# Substitutions in a minibinder against a GntR family transcriptional regulator

The target was a GntR family transcriptional regulator from Gammaproteobacteria.

Target sequence: MSIQEHWNDDQPIYRQLRDKVIALIIRGVFGEGEAVPSVRQISTEYGINHLTVSKAYQQLVDEDILFTKRGVGMFVSDGAQKKLTSQQRIKFLQHELPVMMQRMSQLGITNDEIINILEDNNKDSS

Starting binder sequence: SPNWEKFEAFKREHPELTRRLKEAGEKANRGEATEEDLSFMESVFDSLGDLSDAEQNAMVDAL

This is the structural model for those sequences.
Amino acid sequence: MSIQEHWNDDQPIYRQLRDKVIALIIRGVFGEGEAVPSVRQISTEYGINHLTVSKAYQQLVDEDILFTKRGVGMFVSDGAQKKLTSQQRIKFLQHELPVMMQRMSQLGITNDEIINILEDNNKDSS
Amino acid sequence: SPNWEKFEAFKREHPELTRRLKEAGEKANRGEATEEDLSFMESVFDSLGDLSDAEQNAMVDAL
């Protein structure tokens, strides 16, 4: 299980760490009810400041994506995978896709071109 | 290193703050730290100078 990936200089590290943990939960690598790596494990092994890791984890606890067991550590909450998947879907369809469609229109990309691209991608998925 | 000597001096000169720092770090490791706990930790490490992330992490581990 690894969180080591390239870090983007354009975003705060704590936000990038938060997003990586979310992705692992959606993928099922961190299963519901399972422990996540501790702040010490992340900070020491990957060279991320301990306060940065703590801030990222605290946001996930505040959102009920993680929960704490007193004296033990942090765990993935029941329903977290479904909640996160739903949030990511809404974010993509309502915020990311419209911005992309606006840029495609500005570049003169037609609906037929997009349909052809989508149809080609469906052939790859089979 | 000069930063490690400052940390060791802090522990000798401020045993109550060192105990509180250790407790806050253990709470943070378990996901139990409050915003006050994290702000306290940040203020202590800021007071020691320009610490690298690796130095801070190693100091927390050494508590």
């Amino acid at each position: 299980m690894s969180i080591q990936e390239h870090w983007n200089d354009d975003q705060p590290i704590y936000r990038q760490l938060r997003d990586k943990v979310i992705a692992l939960i959606i993928r099922g690598v961190f299963g519901e009810g399972e422990a996540v790596p501790s702040v010490r494990q992340i900070s020491t092994e990957y060279g991320i400041n301990h306060l940065t890791v703590s801030k990222a984890y605290q946001q996930l606890v505040d959102e009920d994506i993680l929960f704490t067991k007193r004296g033990v550590g942090m765990f993935v909450s029941d329903g977290a995978q479904k909640k996160l998947t739903s949030q990511q879907r809404i974010k993509f369809l309502q915020h990311e896709l419209p911005v992309m469609m606006q840029r495609m229109s500005q570049l003169g990309i037609t609906n037929d071109e997009i349909i052809n691209i989508l149809e080609d991608n469906n052939k790859d998925s089979s | 290193s000069p930063n490690w000597e400052k940390f060791e001096a802090f522990k000798r000169e401020h045993p109550e703050l060192t105990r509180r720092l250790k407790e806050a770090g253990e709470k943070a490791n378990r996901g139990e730290a409050t915003e006050e706990d994290l702000s306290f930790m940040e203020s202590v490490f800021d007071s020691l100078g320009d610490l690298s992330d690796a130095e801070q992490n190693a100091m927390v581990d050494a508590l």

All structures and binding effects described here were computed, and none were measured.

## The binder's helices and the target's Arg40, Asn49 and Leu51

E42Y/D61K gave what was predicted to be a far poorer binder than the starting design. In that design, binder Glu42 in helix 3 rested against target Leu51, and Asp61 in helix 4 formed a salt bridge with target Arg40. The variant could not be placed reliably on the target. Lysine may have been repelled by Arg40, although the tyrosine could also have contributed.

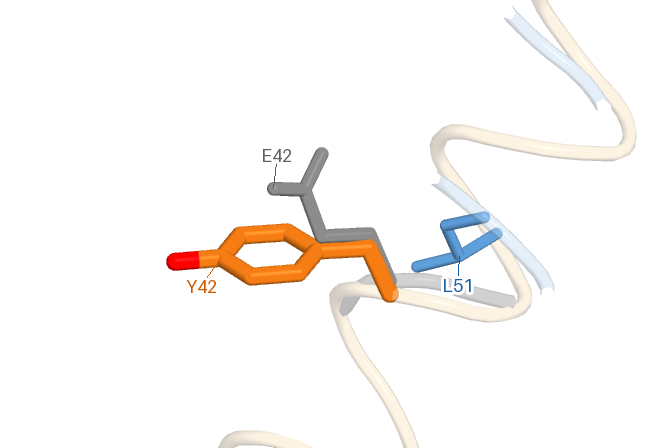
E42Y overlaid on the earlier pose beside target Leu51, with the old side chain gray, the new one orange and target residues blue. Throughout, dashed lines are the polar contacts of just the one model drawn; only those that persist from model to model count as bonds in the text.

In the starting binder, R30K/L38D sharply reduced predicted binding. Binder Arg30 in helix 2 had lain against target Gly71, and Leu38 in helix 3 against target Ser54. No dependable pose emerged. Lysine preserved the charge, whereas aspartate replaced a nonpolar contact with a group that is costly to bury, but their effects were not separated.

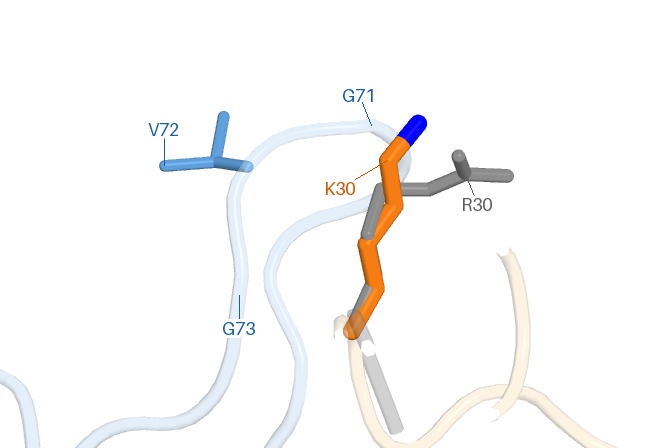
R30K overlaid on the earlier pose beside target Gly71, Val72 and Gly73.

With D53N/Q56S, the model indicated that binding would probably be improved. Both replaced residues, in helix 4, had hydrogen-bonded to target Asn49. The new Asn53 still leaned on Asn49 but bonded to the backbone of target Gly47, plausibly because an amide can donate a hydrogen bond where a carboxylate cannot. The shorter Ser56 bonded to both Asn49 and His50 of the target. This variant became the running best.

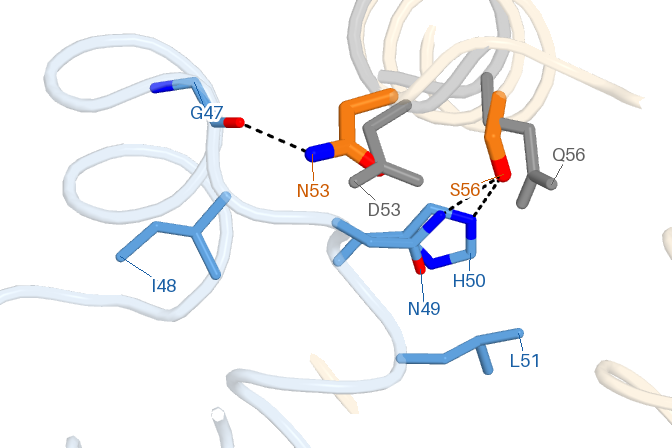
D53N/Q56S with target Gly47, Ile48, Asn49, His50 and Leu51.

E42Q/D61W was predicted to yield a better binder than the running best. Binder Gln42 kept the contact with target Leu51 but lost a salt bridge that Glu42 had made to target Lys55. Trp61 gave up the Arg40 salt bridge, instead packing against target Val39, Arg40 and His50 and hydrogen-bonding to Ser43. Binder Asn29 also picked up bonds to target Ser38 and the Val39 backbone. The broad indole, with its ring NH, plausibly suited this partly polar surface, although neither substitution was tested alone. Both were carried forward in the new running best.

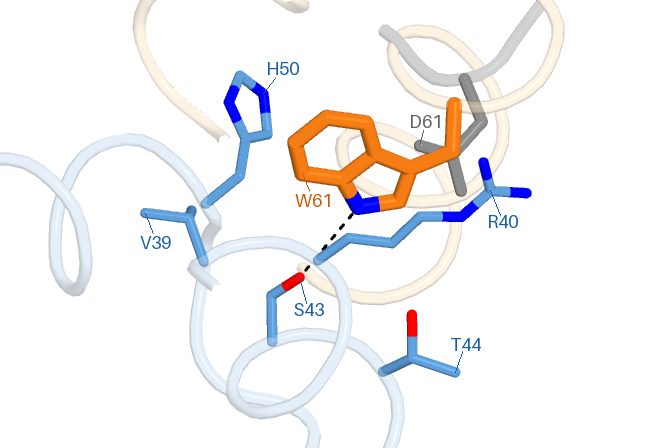
D61W with target Val39, Arg40, Ser43, Thr44 and His50.

## The target backbone and the Gly71 turn

In the running best, N29L/Q42M greatly weakened modelled binding. Binder Asn29 in helix 2 had hydrogen-bonded to target Ser38 and the backbone of Val39 and Arg40, while Gln42 had touched target Leu51. The resulting complex was too uncertain to interpret. A leucine side chain cannot form hydrogen bonds, which offered one possible explanation.

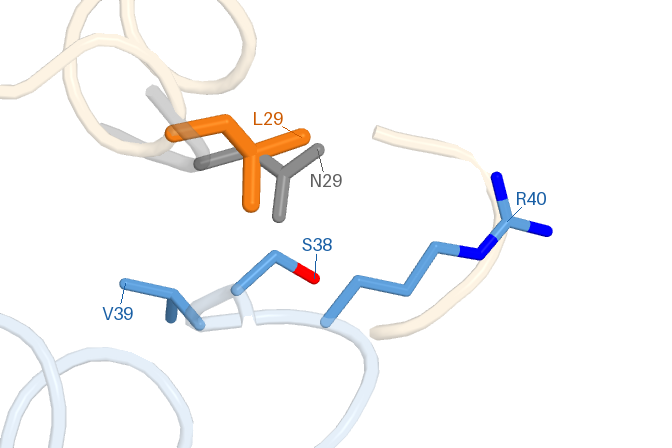
N29L overlaid on the earlier pose beside target Ser38, Val39 and Arg40.

If G31S/N57Y were made, binding would be expected to be severely compromised. Binder Gly31, in a loop, had only grazed target Gln58, Thr68 and Met74. Asn57 in helix 4 had bonded to the backbone of target Ser43, Ile48 and His50. No reliable pose was found. Tyrosine was probably too bulky to reproduce that network, though losing the flexible glycine may also have mattered.

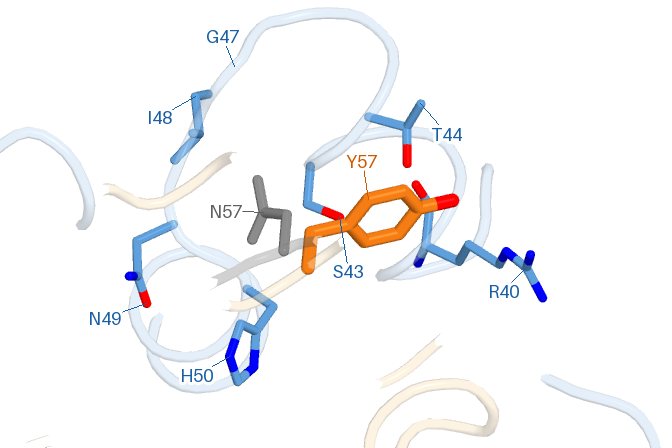
N57Y overlaid on the earlier pose beside target Ser43, Ile48, Asn49 and His50.

N29F/R30I gave a binder predicted to be much poorer than the running best. It had no well-defined placement on the target. Phenylalanine removed the amide through which binder Asn29 had engaged target residues 38 to 40, and isoleucine replaced the arginine beside target Gly71. A second nonpolar residue at position 29 thus accompanied a large loss, consistent with a need for hydrogen bonding there.

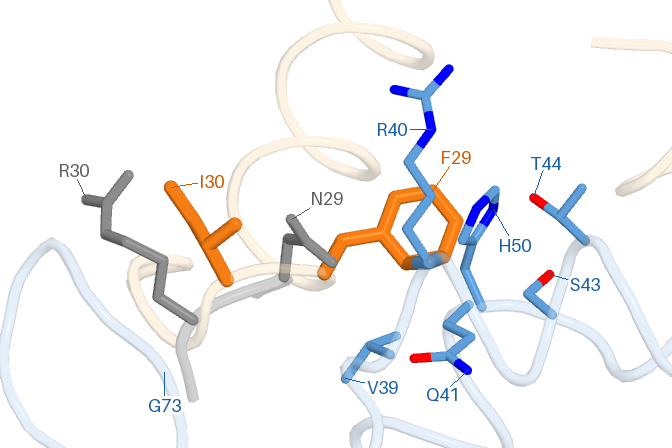
N29F/R30I with target Val39, Arg40, Ser43, His50 and Gly73.

R30I/Q42S did not appreciably alter predicted binding, and the running best was retained. Binder Ile30 extended the Gly71 contact to target Val72 and Gly73, and Asn29 gained a main-chain hydrogen bond with target Val39. The small Ser42, however, scarcely reached target Leu51, and binder Met41 lost its contact there too. Gains and losses may have cancelled. That Ile30 was tolerated here pointed to Phe29 as the likelier liability in the preceding variant.

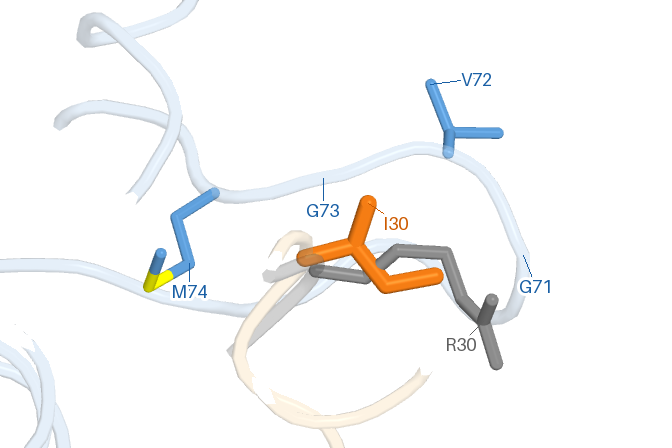
R30I with target Gly71, Val72, Gly73 and Met74.

## The surface around target His50 and Leu51

With Q42Y/V60I, modelled binding would be heavily compromised. Binder Gln42 had contacted target Leu51, and Val60 in helix 4 had sat against target His50. Both replacements added bulk, and the binder no longer settled into a credible pose. Crowding was possible, but could not be assigned to either site.

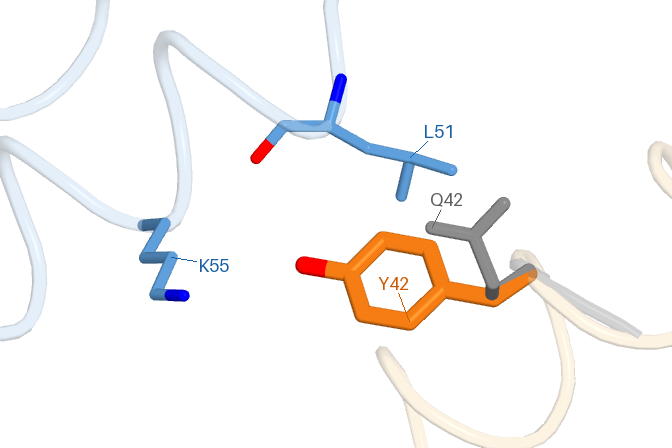
Q42Y overlaid on the earlier pose beside target Leu51 and Lys55.

A33M/S56G was predicted to be a far poorer binder than the running best. Met33, in a binder loop, merely brushed target Ser54 and Gln58, adding little to the faint Gln58 contact of alanine. Gly56 lost the hydrogen bond from serine to target His50. Binder Ala28 and Asn29 gained packing against target Val39 and Ser38, respectively, but the Asn29 bond to Ser38 disappeared, as did the packing of binder Glu32 on target Arg70 and binder Leu38 on target Ser54. These scattered changes suggested a shifted interface, perhaps aided by glycine loosening helix 4.

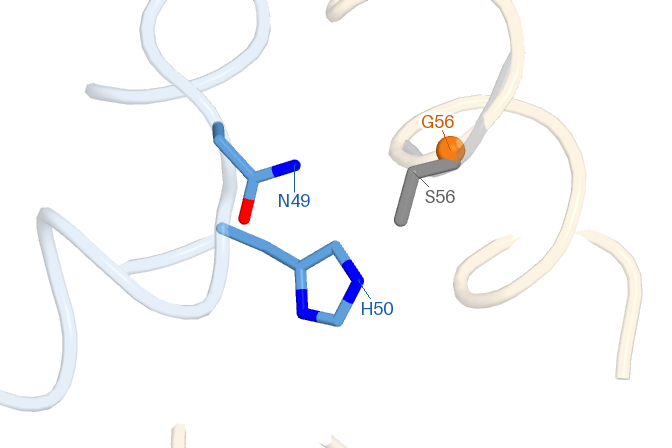
S56G with target Asn49 and His50.

R30Y/L38P markedly reduced computed binding. The former contacts, binder Arg30 with target Gly71 and Leu38 with target Ser54, could not be followed because the pose was uncertain. Proline lacks a backbone NH and may have distorted helix 3, while the effect of the tyrosine remained unresolved.

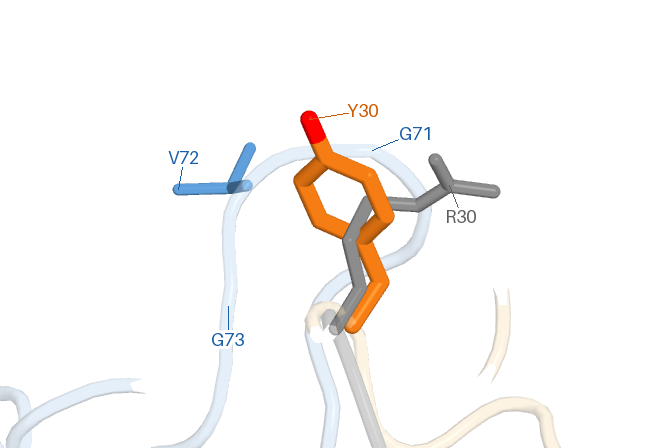
R30Y with target Gly71, Val72 and Gly73.

If Q42D/S56K were introduced, binding would be expected to suffer greatly. No trustworthy complex was obtained. Aspartate placed a short, charged group where binder Gln42 had met the nonpolar target Leu51. Lysine replaced the compact hydroxyl of binder Ser56, which had bonded to target His50, and may have been too long for that site.

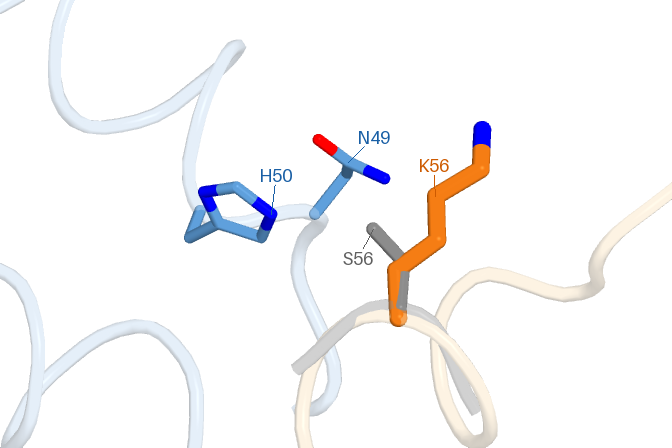
S56K overlaid on the earlier pose beside target Asn49 and His50.

R30K/Q42N produced what the model judged a much poorer binder than the running best, with no clear pose. Both substitutions were conservative, shortening the binder side chains that had touched target Gly71 and Leu51. Because isoleucine and serine had been tolerated together at these positions, the contacts did not explain the loss.

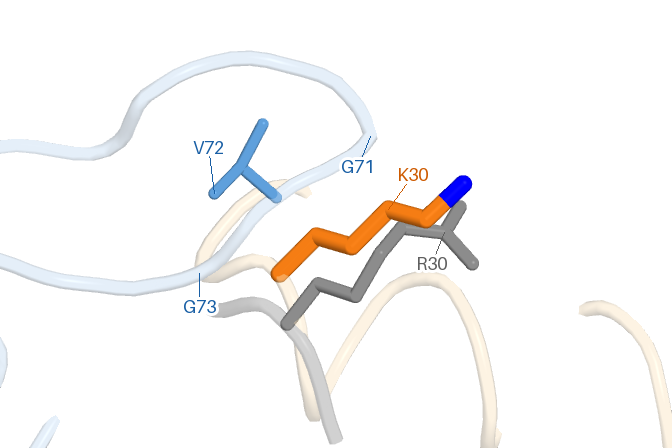
R30K overlaid on the earlier pose beside target Gly71, Val72 and Gly73.

## Target residues 38 to 49

N29Q/W61D strongly reduced predicted binding. Binder Gln29 lay against target Val39 and Arg40 but made none of the hydrogen bonds of asparagine, suggesting that side-chain length mattered as well as polarity. Asp61 restored the salt bridge to target Arg40 at the cost of the indole's packing and its bond to Ser43. Binder Asn57 also lost its bond to the Ser43 backbone. New contacts from binder Asn53 to target Ile48 and from binder Ser56 to target Asn49 did not compensate.

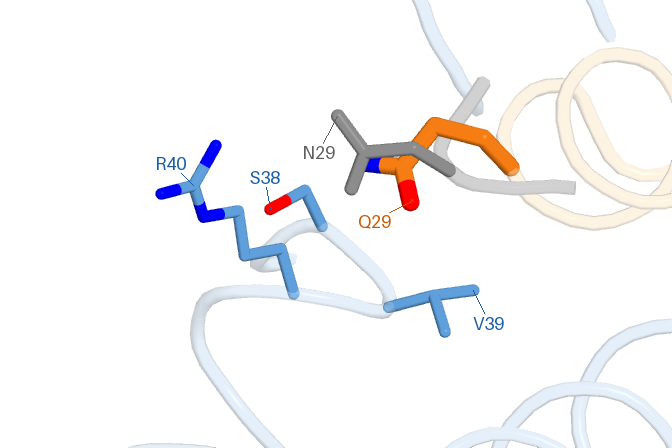
N29Q with target Ser38, Val39 and Arg40.

With N53D/A54E, predicted binding would be essentially untouched, so the running best was kept. Binder Asp53 exchanged the bond to the target Gly47 backbone for one to Asn49, against which it still packed. Neither alanine nor glutamate at binder position 54 made a lasting target contact. The earlier gain from D53N/Q56S may therefore have owed more to the serine, although the backgrounds differed.

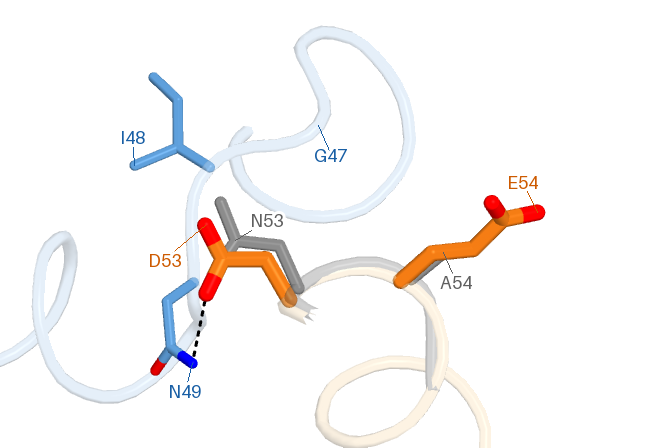
N53D/A54E with target Gly47, Ile48 and Asn49.

## Binder helix 3 and neighboring positions

A33L/M41R gave a binder expected to be far poorer than the running best, and its placement was unreliable. Binder Ala33 had been marginal to the interface near target Gln58, whereas Met41 had packed against target Leu51. Arginine probably suited that nonpolar contact poorly, though the larger loop residue could also have interfered.

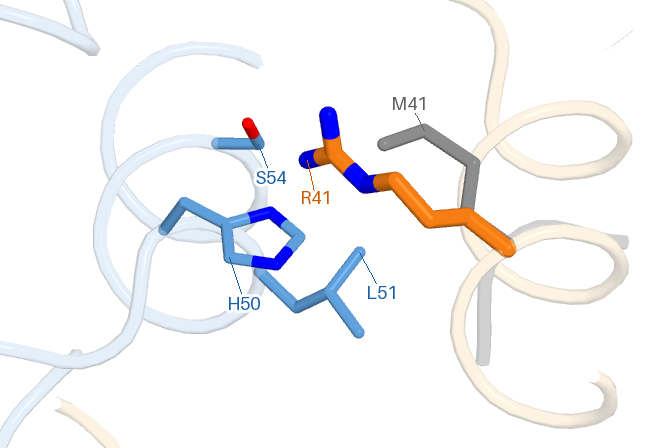
M41R overlaid on the earlier pose beside target His50, Leu51 and Ser54.

R30V/Q42I substantially lowered modelled binding. Binder Val30 contacted target Val72 and Gly73 in place of Gly71, and Ile42 retained the contact with target Leu51. Binder Asn29 gained a main-chain bond with target Val39, and Asn53 a bond to target Asn49, while binder Leu38 parted from target Ser54. These modest changes did not account for so large a loss.

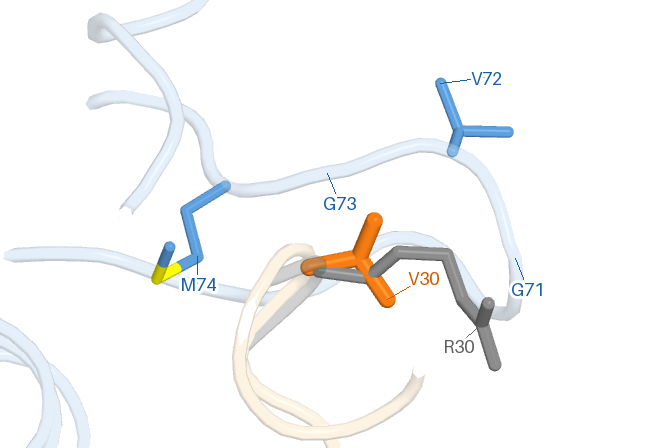
R30V with target Gly71, Val72, Gly73 and Met74.

If M41L/S47Q were made, the prediction was that binding would be badly compromised. No convincing pose was obtained. Both positions lay in binder helix 3, where Met41 had touched target Leu51 and Ser47 had made no persistent contact. Branched leucine may have fitted less well than flexible methionine, but an indirect effect of the glutamine was not excluded.

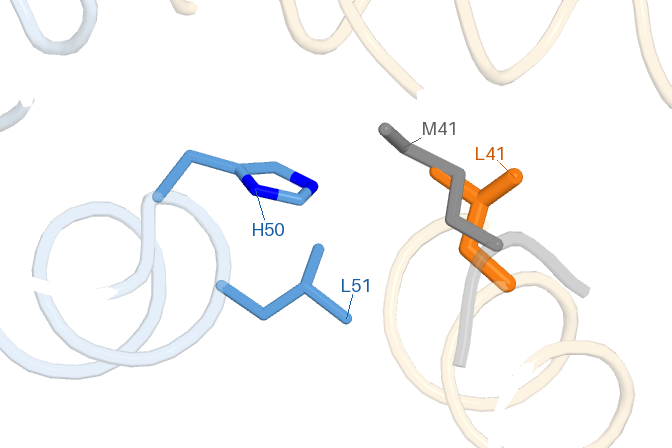
M41L with target His50 and Leu51.

## The final design and the target's preferences

The best design overall carried E42Q/D53N/Q56S/D61W. It was predicted to bind far better than the starting design, with a confidently modelled interface.

Final binder sequence: SPNWEKFEAFKREHPELTRRLKEAGEKANRGEATEEDLSFMQSVFDSLGDLSNAESNAMVWAL

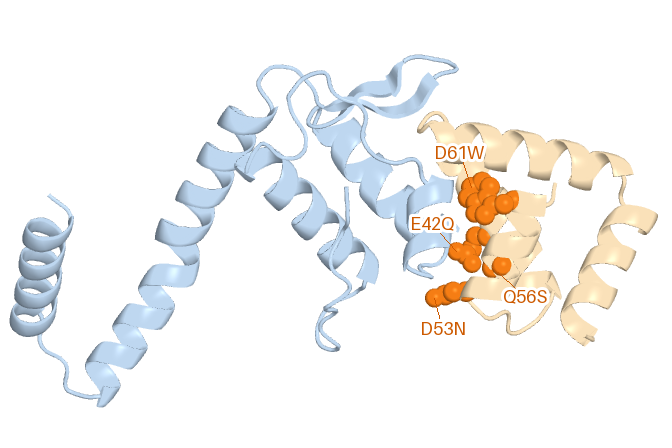
The final complex, with the target pale blue, the binder pale orange and side chains that differ from the start as orange spheres.

The predictions favored short polar side chains placed against the target backbone: binder Asn29 at target residues 38 to 40, and Asn57 at Ser43, Ile48 and His50. They also favored a small hydroxyl at binder position 56 beside target His50, and tryptophan at position 61, spanning target Val39, Arg40 and His50, over an aspartate salt bridge. Binder position 53 accepted asparagine or aspartate.

Nonpolar packing came from binder Leu38 on target Ser54, Met41 on target Leu51, and Phe45 and Val60 on target His50. Binder Gln42 added to the Leu51 contact, while Arg30 and Glu32 held the target's Gly71 turn. Among replacements for Arg30 and Gln42, only isoleucine paired with serine preserved predicted binding.

The predictions disfavored nonpolar or longer residues at binder position 29, an aromatic ring at 57, glycine or lysine at 56, and lysine at 61. Charge or proline at 38, arginine or leucine at 41 and tyrosine at 42 also fared badly. Because every variant combined two substitutions, these preferences remained inferences from pairs.